Editing a minibinder against a Cytophagales response regulator

The target is a response regulator from Cytophagales, possibly just one domain of it: MHILVVDDLITDRFIVKKILQPEYHVTTLASAREAMAFASTRPFDIAILNVMLKDDLDGIDLLQDLREMKGPSFQAFAITCHVDDRRASLLLDSGFVEILKKPFDKDLFNRLLTKYRPAPTLVDAPKLRRRAA

The starting minibinder is: MRRRRRRRRRRRRGGSRRARRREFRRSARFLRRNHRSLSAFERYLILKALLAFALDSGDFAALAEAEELFDLVYA

Structure prediction before any mutation:
Amino acid sequence: MHILVVDDLITDRFIVKKILQPEYHVTTLASAREAMAFASTRPFDIAILNVMLKDDLDGIDLLQDLREMKGPSFQAFAITCHVDDRRASLLLDSGFVEILKKPFDKDLFNRLLTKYRPAPTLVDAPKLRRRAA
Amino acid sequence: MRRRRRRRRRRRRGGSRRARRREFRRSARFLRRNHRSLSAFERYLILKALLAFALDSGDFAALAEAEELFDLVYA
């Protein structure tokens, strides 16, 4: 499983990569521009997008652009320092399937990810999963 | 005479490297001793400060210590 992480803060990219890298293939990128360039030639299964890549909600725009390029081949998790009910509704309506709060919680993430993993009979699922997506 | 804004700007822009390294050591010691009594958010903020210094300075020993403290906190 390959996870793409987009966050403009080098320290947060380091933290998330260190937490996830033992279990997953992880690519961390600093900007929407880098993310679009990467996605144009490389596959990934999960995207974790910081919704505040600048002073605005650039993570929503990035998700829209990635979805247009990659279709339903990946699932998107939002990550942010602050979220209220209104902002949470906006993120889910925009196509994020989960909303994570900083600091990154590995146990929570792994529990949420089970909804998007193949069943325990994974020998057949990984091959079919790539072609079904 | 320097104004308070100029002093804050100097420290943010890298001020004395010796002072920044001293702050790193103080914060690292504090985290090591107190992480169990800190909230997850407080531990996260301190870890970010340690990592910021280590990554910005290229100090291998600082980075190794920040990673060790990361493992302690997230273990």
């Amino acid at each position: 499983m390959h996870i793409l992480v987009v966050d403009d803060l080098i320290t947060d990219r380091f933290i998330v990569k260190k937490i996830l890298q033992p279990e997953y293939h992880v690519t961390t990128l600093a900007s929407a521009r880098e993310a679009m360039a990467f996605a144009s030639t490389r596959p990934f299964d999960i995207a974790i997008l910081n919704v505040m890549l600048k002073d605005d909600l650039d993570g929503i725009d990035l998700l829209q652009d990635l979805r247009e390029m990659k279709g339903p081949s990946f699932q998107a998790f939002a990550i942010t320092c602050h979220v209220d009910d209104r902002r949470a509704s906006l993120l889910l309506d925009s196509g994020f399937v989960e909303i994570l709060k900083k600091p990154f919680d590995k146990d929570l993430f792994n529990r949420l990810l089970t909804k998007y993993r193949p069943a325990p009979t994974l020998v057949d699922a990984p091959k079919l999963r790539r072609r079904a997506a | 005479m320097r104004r308070r804004r100029r002093r804050r700007r100097r420290r943010r822009r890298g001020g004395s490297r010796r002072a920044r390294r001293r702050e790193f050591r103080r914060s690292a010691r504090f985290l090591r001793r107190n992480h169990r009594s800190l909230s997850a958010f407080e531990r996260y903020l301190i870890l970010k400060a340690l990592l910021a210094f280590a990554l910005d300075s290229g100090d291998f020993a600082a980075l190794a210590e920040a990673e060790e403290l990361f493992d302690l906190v997230y273990a």

All structures and binding effects described here are computed; none are measured.

Candidate 1 makes the binder edits Tyr44→His, Lys48→Ala and Tyr74→Glu, and is predicted to bind far worse than the starting design. In the start, Tyr44 on helix 2 hydrogen-bonds to target Asp12 and lies against Ile15, Lys102 and Pro103. One turn along, Lys48 forms a salt bridge with that same aspartate, while Tyr74, in the binder's tail, covers target Ile19. The edited binder cannot be placed reliably, perhaps because it loses a charge pair and brings an acid to a nonpolar surface. The start remains the current lead.

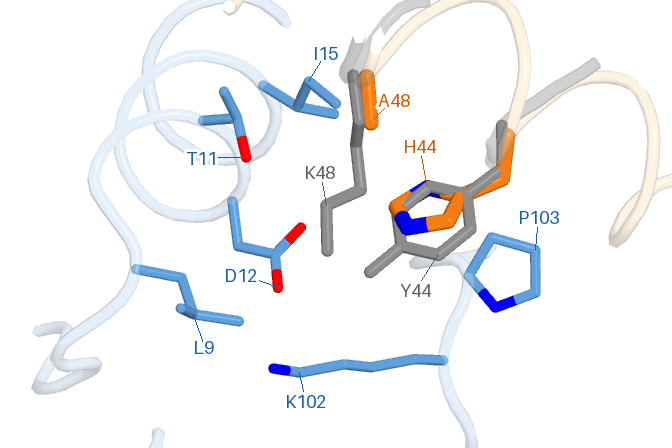
Tyr44→His and Lys48→Ala, with old side chains gray, new ones orange, and target residues including Asp12, Ile15 and Pro103 blue. Each close-up shows one of several predicted models, with close polar atoms joined by dashes; the text follows the consensus of the predictions, so the two can differ.

Candidate 2, with Phe41→Leu, Tyr44→Asn and Glu67→Asp, scores far below the current lead. Leu41 only grazes target Pro103, where phenylalanine rested against it. Asn44 keeps Pro103 but loses the tyrosine's other contacts, including the hydrogen bond. On helix 3, Asp67 forms a salt bridge with target Lys18 but gives up glutamate's packing against Phe14 and Lys18. All three side chains shrink, and the new charge pair apparently cannot repay the lost surface.

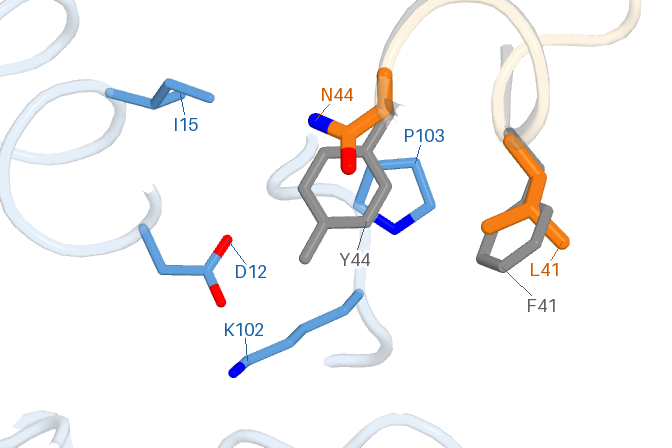
Tyr44→Asn and Phe41→Leu beside target Asp12, Ile15, Lys102 and Pro103.

Candidate 3 pairs Lys48→Gly with Ala52→Arg and is predicted to bind worse. Gly48 loses the salt bridge to target Asp12 and hardly reaches Thr11. Arg52, like the alanine before it, only brushes target Thr11, so a positive charge one turn away does not restore the bridge. Glycine's flexibility may also loosen helix 2.

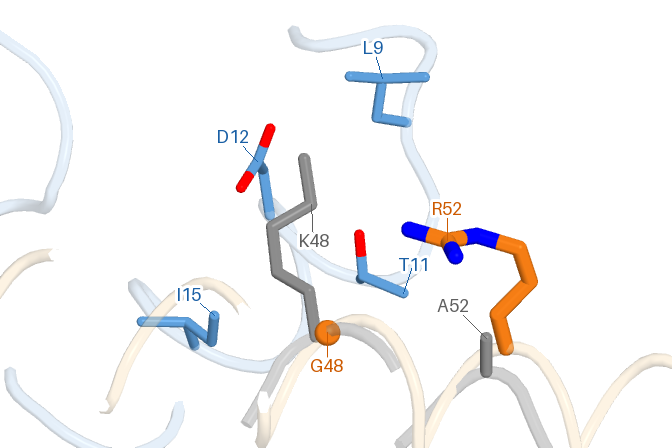
Lys48→Gly and Ala52→Arg near target Leu9, Thr11, Asp12 and Ile15.

Candidate 4 carries Glu42→Asp and Asp71→Pro, and scores above the current lead. Position 42 makes no lasting target contact with either side chain. Pro71, late in helix 3, gives up the aspartate's salt bridge to target Lys18, but binder Glu67 now forms one. Binder Phe70 trades target Ile19 for Phe14, and binder Tyr74 gains target Ile15. Proline restricts the backbone and may reposition these neighbours, although neither edit is tested alone. Both are carried forward in the new current lead.

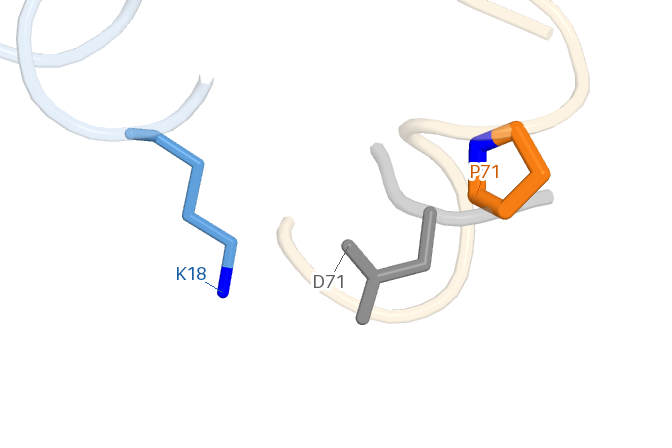
Asp71→Pro with target Lys18.

Candidate 5 introduces Phe70→Tyr and Tyr74→Ile, a pair predicted to be very damaging. Phe70 sits against target Phe14, Ile15 and Lys18, whereas Tyr70 only skims Ile15 and Ile19. Ile74 keeps none of the tyrosine's contacts with target Ile15, Ile19 and Pro103. A hydroxyl at 70 may be hard to accommodate on this largely nonpolar patch, and isoleucine at 74 may lack the reach of a ring.

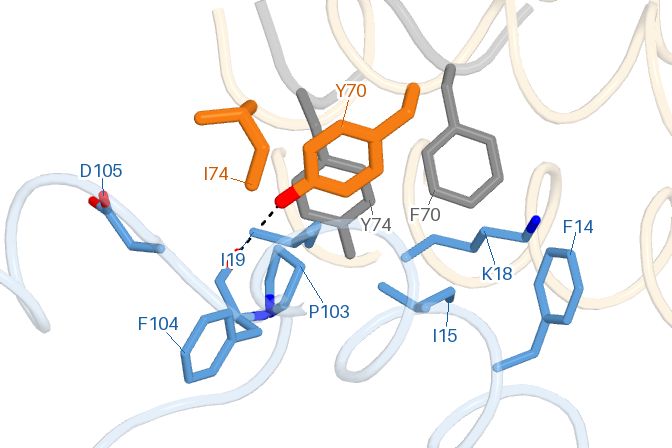
Phe70→Tyr and Tyr74→Ile among target residues including Phe14, Ile15, Lys18 and Ile19.

With Phe41→Lys, Lys48→Asn and Glu67→Ile, candidate 6 is far less likely to bind, by the model. No dependable arrangement emerges, so only the old contacts offer clues. The edits remove both salt bridges, from Lys48 to target Asp12 and from Glu67 to target Lys18. They also put a positive charge at a position bordering target Lys102, which could add repulsion.

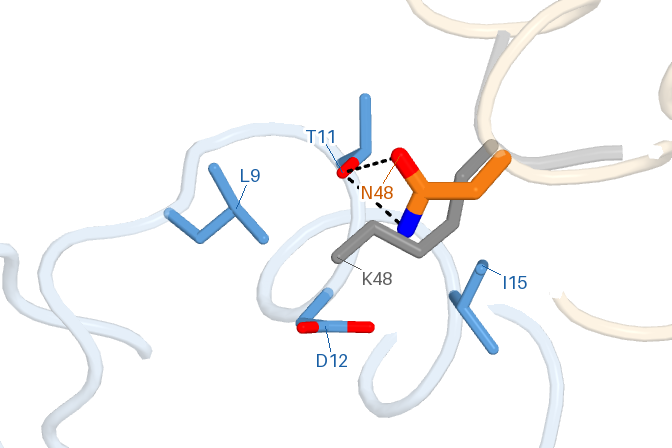
Lys48→Asn near target Leu9, Thr11, Asp12 and Ile15.

Candidate 7 combines Phe41→His, Leu55→Arg and Phe70→Glu, and scores far below the current lead. Its placement on the target is uncertain. Phe41 is peripheral in the current lead, but Leu55 covers target Ile10 and Phe14, and Phe70 meets that same Phe14 from helix 3. Burying a charge means stripping away its water, so arginine and glutamate probably suit these greasy sites poorly.

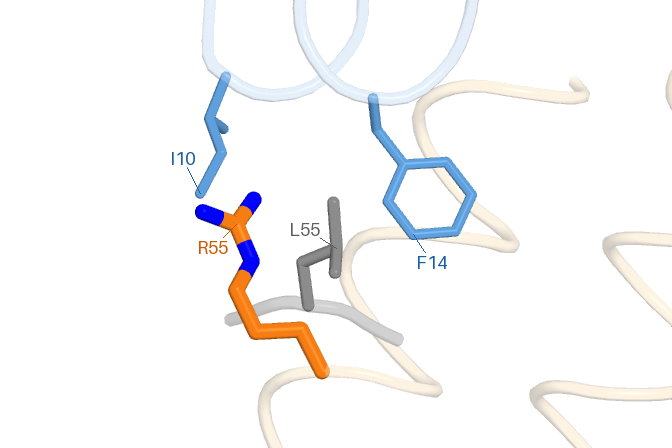
Leu55→Arg, laid onto the earlier design's pose, beside target Ile10 and Phe14.

Candidate 8, with Leu55→Ile, Phe70→Ala and Tyr74→Gly, is predicted to bind far worse. The model finds no convincing complex. Isoleucine keeps position 55 hydrophobic, but alanine and glycine remove the rings that together cover target Phe14, Ile15, Lys18, Ile19 and Pro103. That lost bulk is a plausible cause, though the altered branching at 55 may contribute.

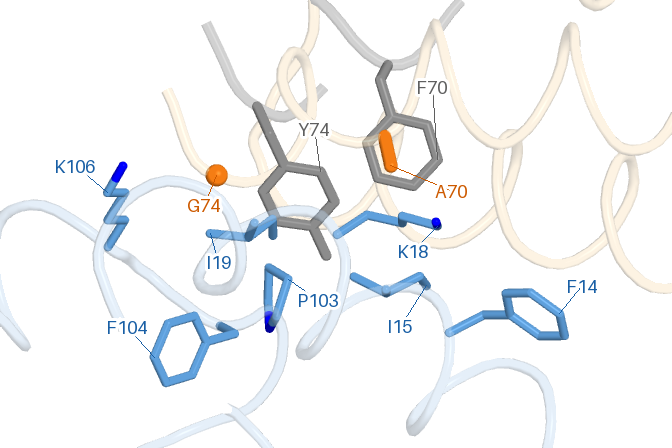
Tyr74→Gly and Phe70→Ala with target residues including Phe14, Ile15, Ile19 and Pro103.

In candidate 9, Ala40→Trp and Tyr44→Asp are together predicted to be damaging. Where alanine scarcely meets target Pro103, Trp40 spreads across Pro103, Phe104 and Asp105. Asp44 retains target Pro103 but loses Ile15, Lys102 and the hydrogen bond to Asp12, whose negative charge may repel it. Binder Lys48 also shifts its packing from target Asp12 to Ile15. Added contact at the edge seems not to offset these losses nearer the centre.

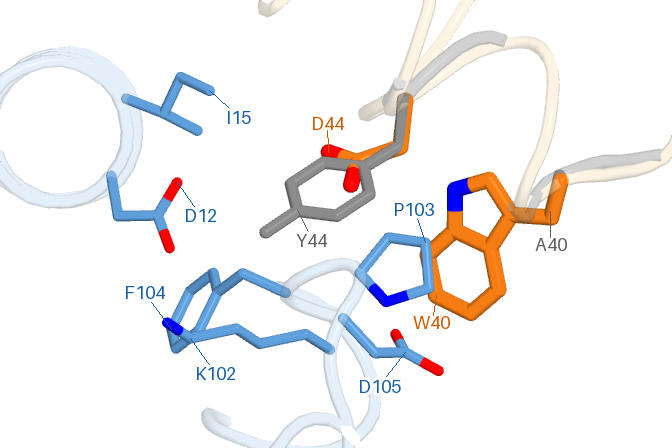
Tyr44→Asp and Ala40→Trp with target Asp12, Ile15 and Lys102 through Asp105.

Candidate 10 makes Leu55→Val and Glu67→Gln, and scores far below the current lead. The shorter Val55 still reaches target Ile10 but no longer Phe14. Gln67 stays against target Phe14 but loses both packing and the salt bridge with Lys18, as a neutral amide cannot form that charge pair. Both edits look conservative, yet each removes a specific interaction.

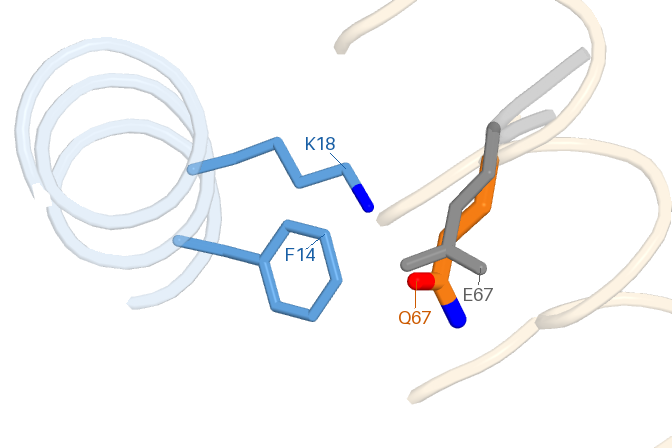
Glu67→Gln beside target Phe14 and Lys18.

Phe41→Tyr, Tyr44→Leu and Leu55→Trp make candidate 11 much less likely to bind, by the model. There is no trustworthy structure from which to read new contacts. Leucine lacks the flat ring that Tyr44 lays against target Ile15, Lys102 and Pro103, and tryptophan may be too bulky beside target Ile10 and Phe14. Neither possibility can be separated from the added hydroxyl at 41.

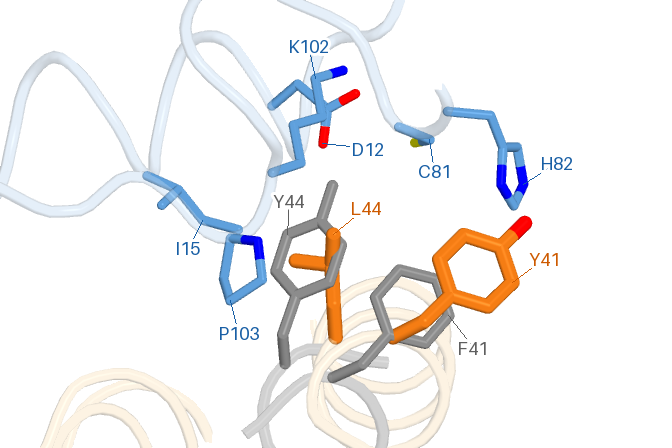
Tyr44→Leu and Phe41→Tyr near target residues including Asp12, Cys81, Lys102 and Pro103.

Candidate 12 brings Tyr44→Trp, Phe60→Pro and Ala75→Asn, and is predicted to bind better. Trp44 rests on target Lys102 and Pro103, without the tyrosine's Ile15 contact or its hydrogen bond to Asp12. That bond therefore looks dispensable, and an aromatic face against the target loop may matter more. Binder positions 60 and 75 have no persistent target contact before or after, so the contacts alone do not explain the gain. All three edits pass into the current lead.

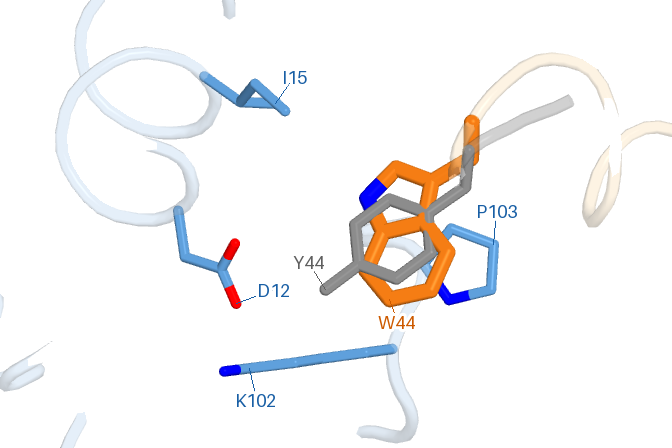
Tyr44→Trp with target Asp12, Ile15, Lys102 and Pro103.

Candidate 13 joins Ala52→Leu to Phe70→Gln, a combination predicted to be strongly damaging. Leu52 turns a glancing contact with target Thr11 into a fuller one. Gln70, however, keeps only target Lys18 and lets go of Phe14 and Ile15. A polar amide is probably a poor substitute for a ring over those hydrophobic side chains.

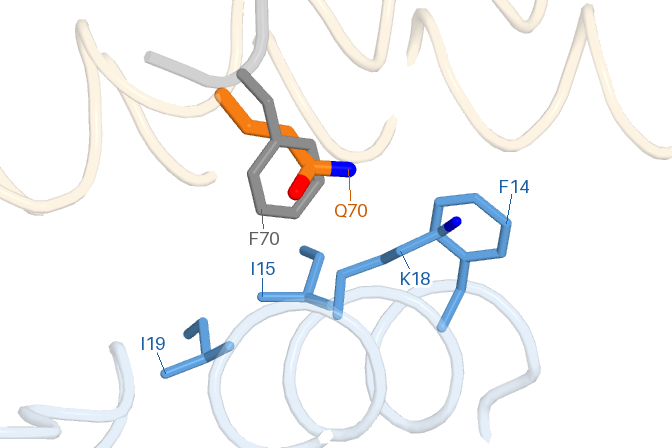
Phe70→Gln beside target Phe14, Ile15, Lys18 and Ile19.

Candidate 14, carrying Lys48→Phe and Phe70→Leu, scores far below the current lead. Phe48 lies against target Thr11 and Asp12 but offers the aspartate no countercharge. Leu70, like glutamine before it, holds only target Lys18. This suggests that position 70 needs size and shape as well as hydrophobicity, although the missing salt bridge may share the blame.

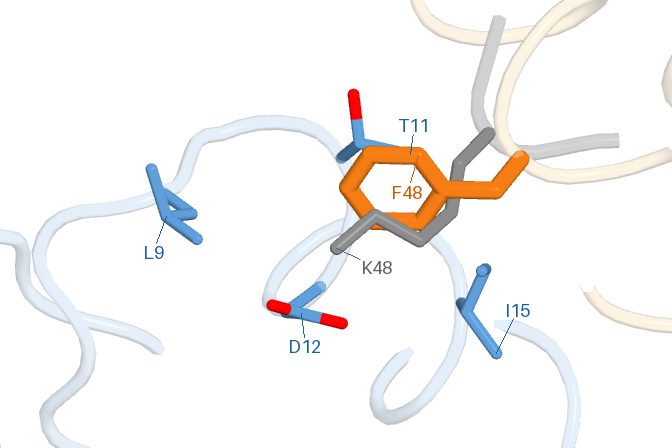
Lys48→Phe near target Leu9, Thr11, Asp12 and Ile15.

The edits in candidate 15, Ser27→Asn and Leu55→Phe, are predicted to be advantageous. Phe55 keeps leucine's contacts with target Ile10 and Phe14 and adds Thr11. Elsewhere, binder Phe70 moves from target Phe14 to Ile19, and binder Tyr74 gains a hydrogen bond to the backbone of target Phe104. Position 27, on helix 1, has no stable contact in either form, so the larger side chain at 55 is the likelier contributor, though it is not isolated. This candidate becomes the current lead.

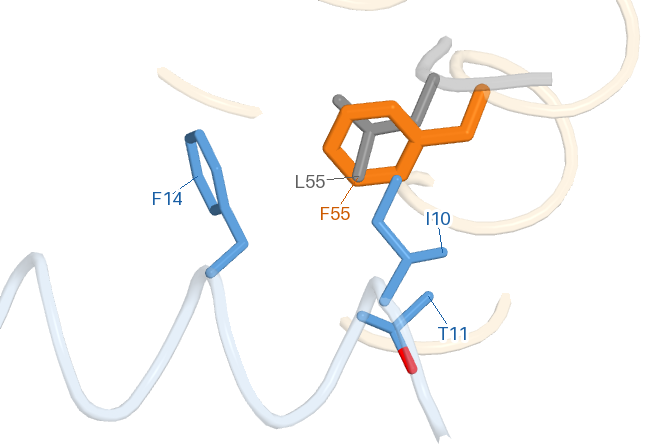
Leu55→Phe with target Ile10, Thr11 and Phe14.

Candidate 16 makes Leu51→Ile and Tyr74→His, and is predicted to bind much worse. Ile51, on helix 2, meets target Thr11, Phe14 and Ile15 just as leucine does. His74 keeps target Ile15 and Ile19 but loses the hydrogen bond to Phe104. Binder Phe55 slips off target Thr11, while binder Glu67 and Phe70 gain packing against target Lys18 and Phe14, respectively. Histidine's shorter reach and isoleucine's branching may matter, but these modest shifts only partly explain so large a drop.

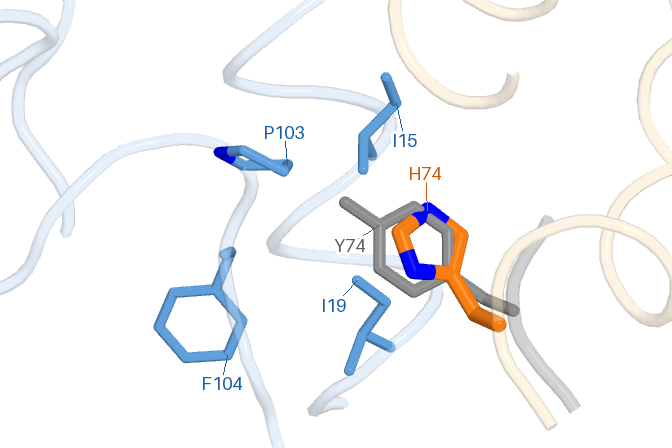
Tyr74→His beside target Ile15, Ile19, Pro103 and Phe104.

With Phe41→Tyr and Leu63→Pro, candidate 17 scores far below the current lead. Before and after, position 41 only brushes target Pro103 and position 63 only brushes target Phe14. The changes appear elsewhere: binder Tyr74 loses its hydrogen bond to target Phe104, binder Phe70 swaps target Ile19 for Phe14, and binder Glu67 settles against target Lys18. A proline within helix 3 could distort the segment that presents these residues.

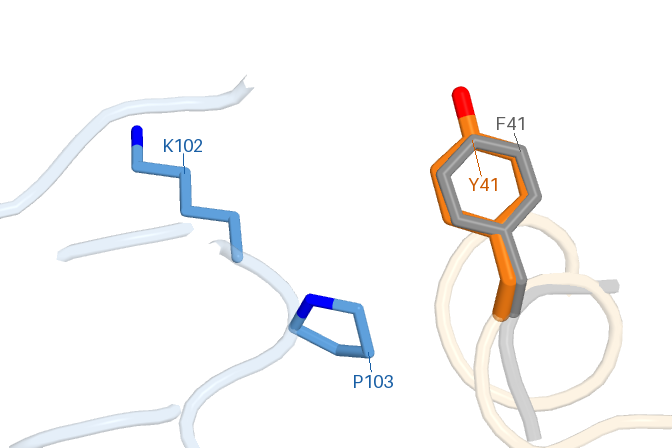
Phe41→Tyr next to target Lys102 and Pro103.

Candidate 18 combines Trp44→Leu with Leu51→Phe and is far less likely to bind, by the model. The binder takes up no well-defined position. Leucine at 44 again removes the ring from target Lys102 and Pro103, while phenylalanine may crowd the space that Leu51 fills among target Thr11, Phe14 and Ile15.

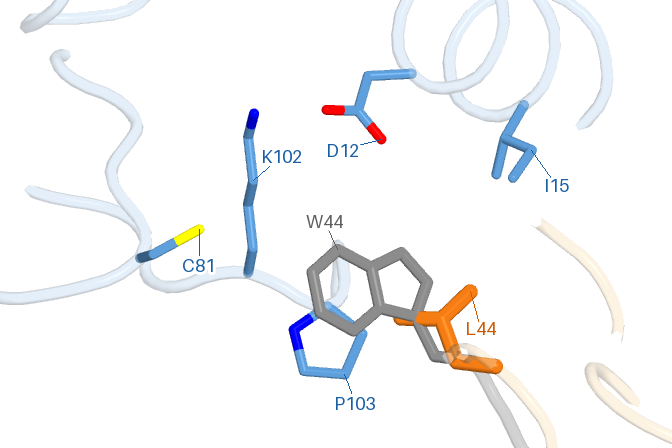
Trp44→Leu with target Asp12, Ile15, Cys81, Lys102 and Pro103.

The best design overall is candidate 15, which is predicted to bind far better than the start and has a confidently modelled interface. It carries Ser27→Asn, Glu42→Asp, Tyr44→Trp, Leu55→Phe, Phe60→Pro, Asp71→Pro and Ala75→Asn.

Its sequence is: MRRRRRRRRRRRRGGSRRARRREFRRNARFLRRNHRSLSAFDRWLILKALLAFAFDSGDPAALAEAEELFPLVYN

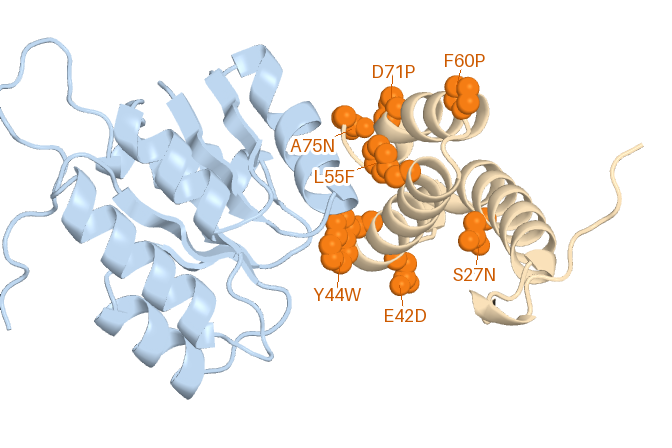
The whole final complex, with the target pale blue, the binder pale orange and side chains that differ from the start as orange spheres.

Against this target, the predictions favor broad hydrophobic cover of the helix bearing Ile10, Phe14, Ile15 and Ile19. The binder supplies it with Leu47, Leu51 and Phe55 on helix 2, Phe70 on helix 3, and Tyr74 in the tail, which also hydrogen-bonds to the backbone of target Phe104. They favor a large aromatic residue, tryptophan or tyrosine, at binder position 44 against target Lys102 and Pro103. They also favor keeping lysine at 48 to pair with target Asp12, and glutamate at 67, which lies against target Phe14 and bridges to Lys18 in some designs.

Because every candidate combines edits, the cautions are inferences. The predictions disfavor shrinking the side chains at 44, 55, 70 or 74, making 55 or 70 polar, removing the charge at 48, and reshaping Leu51. Extra bulk needs to fit: phenylalanine at 55 accompanies a predicted gain, and tryptophan a large loss. Proline likewise depends on its place, appearing in improved designs at 60 and 71, toward the ends of helix 3, but looking best avoided at 63 within it.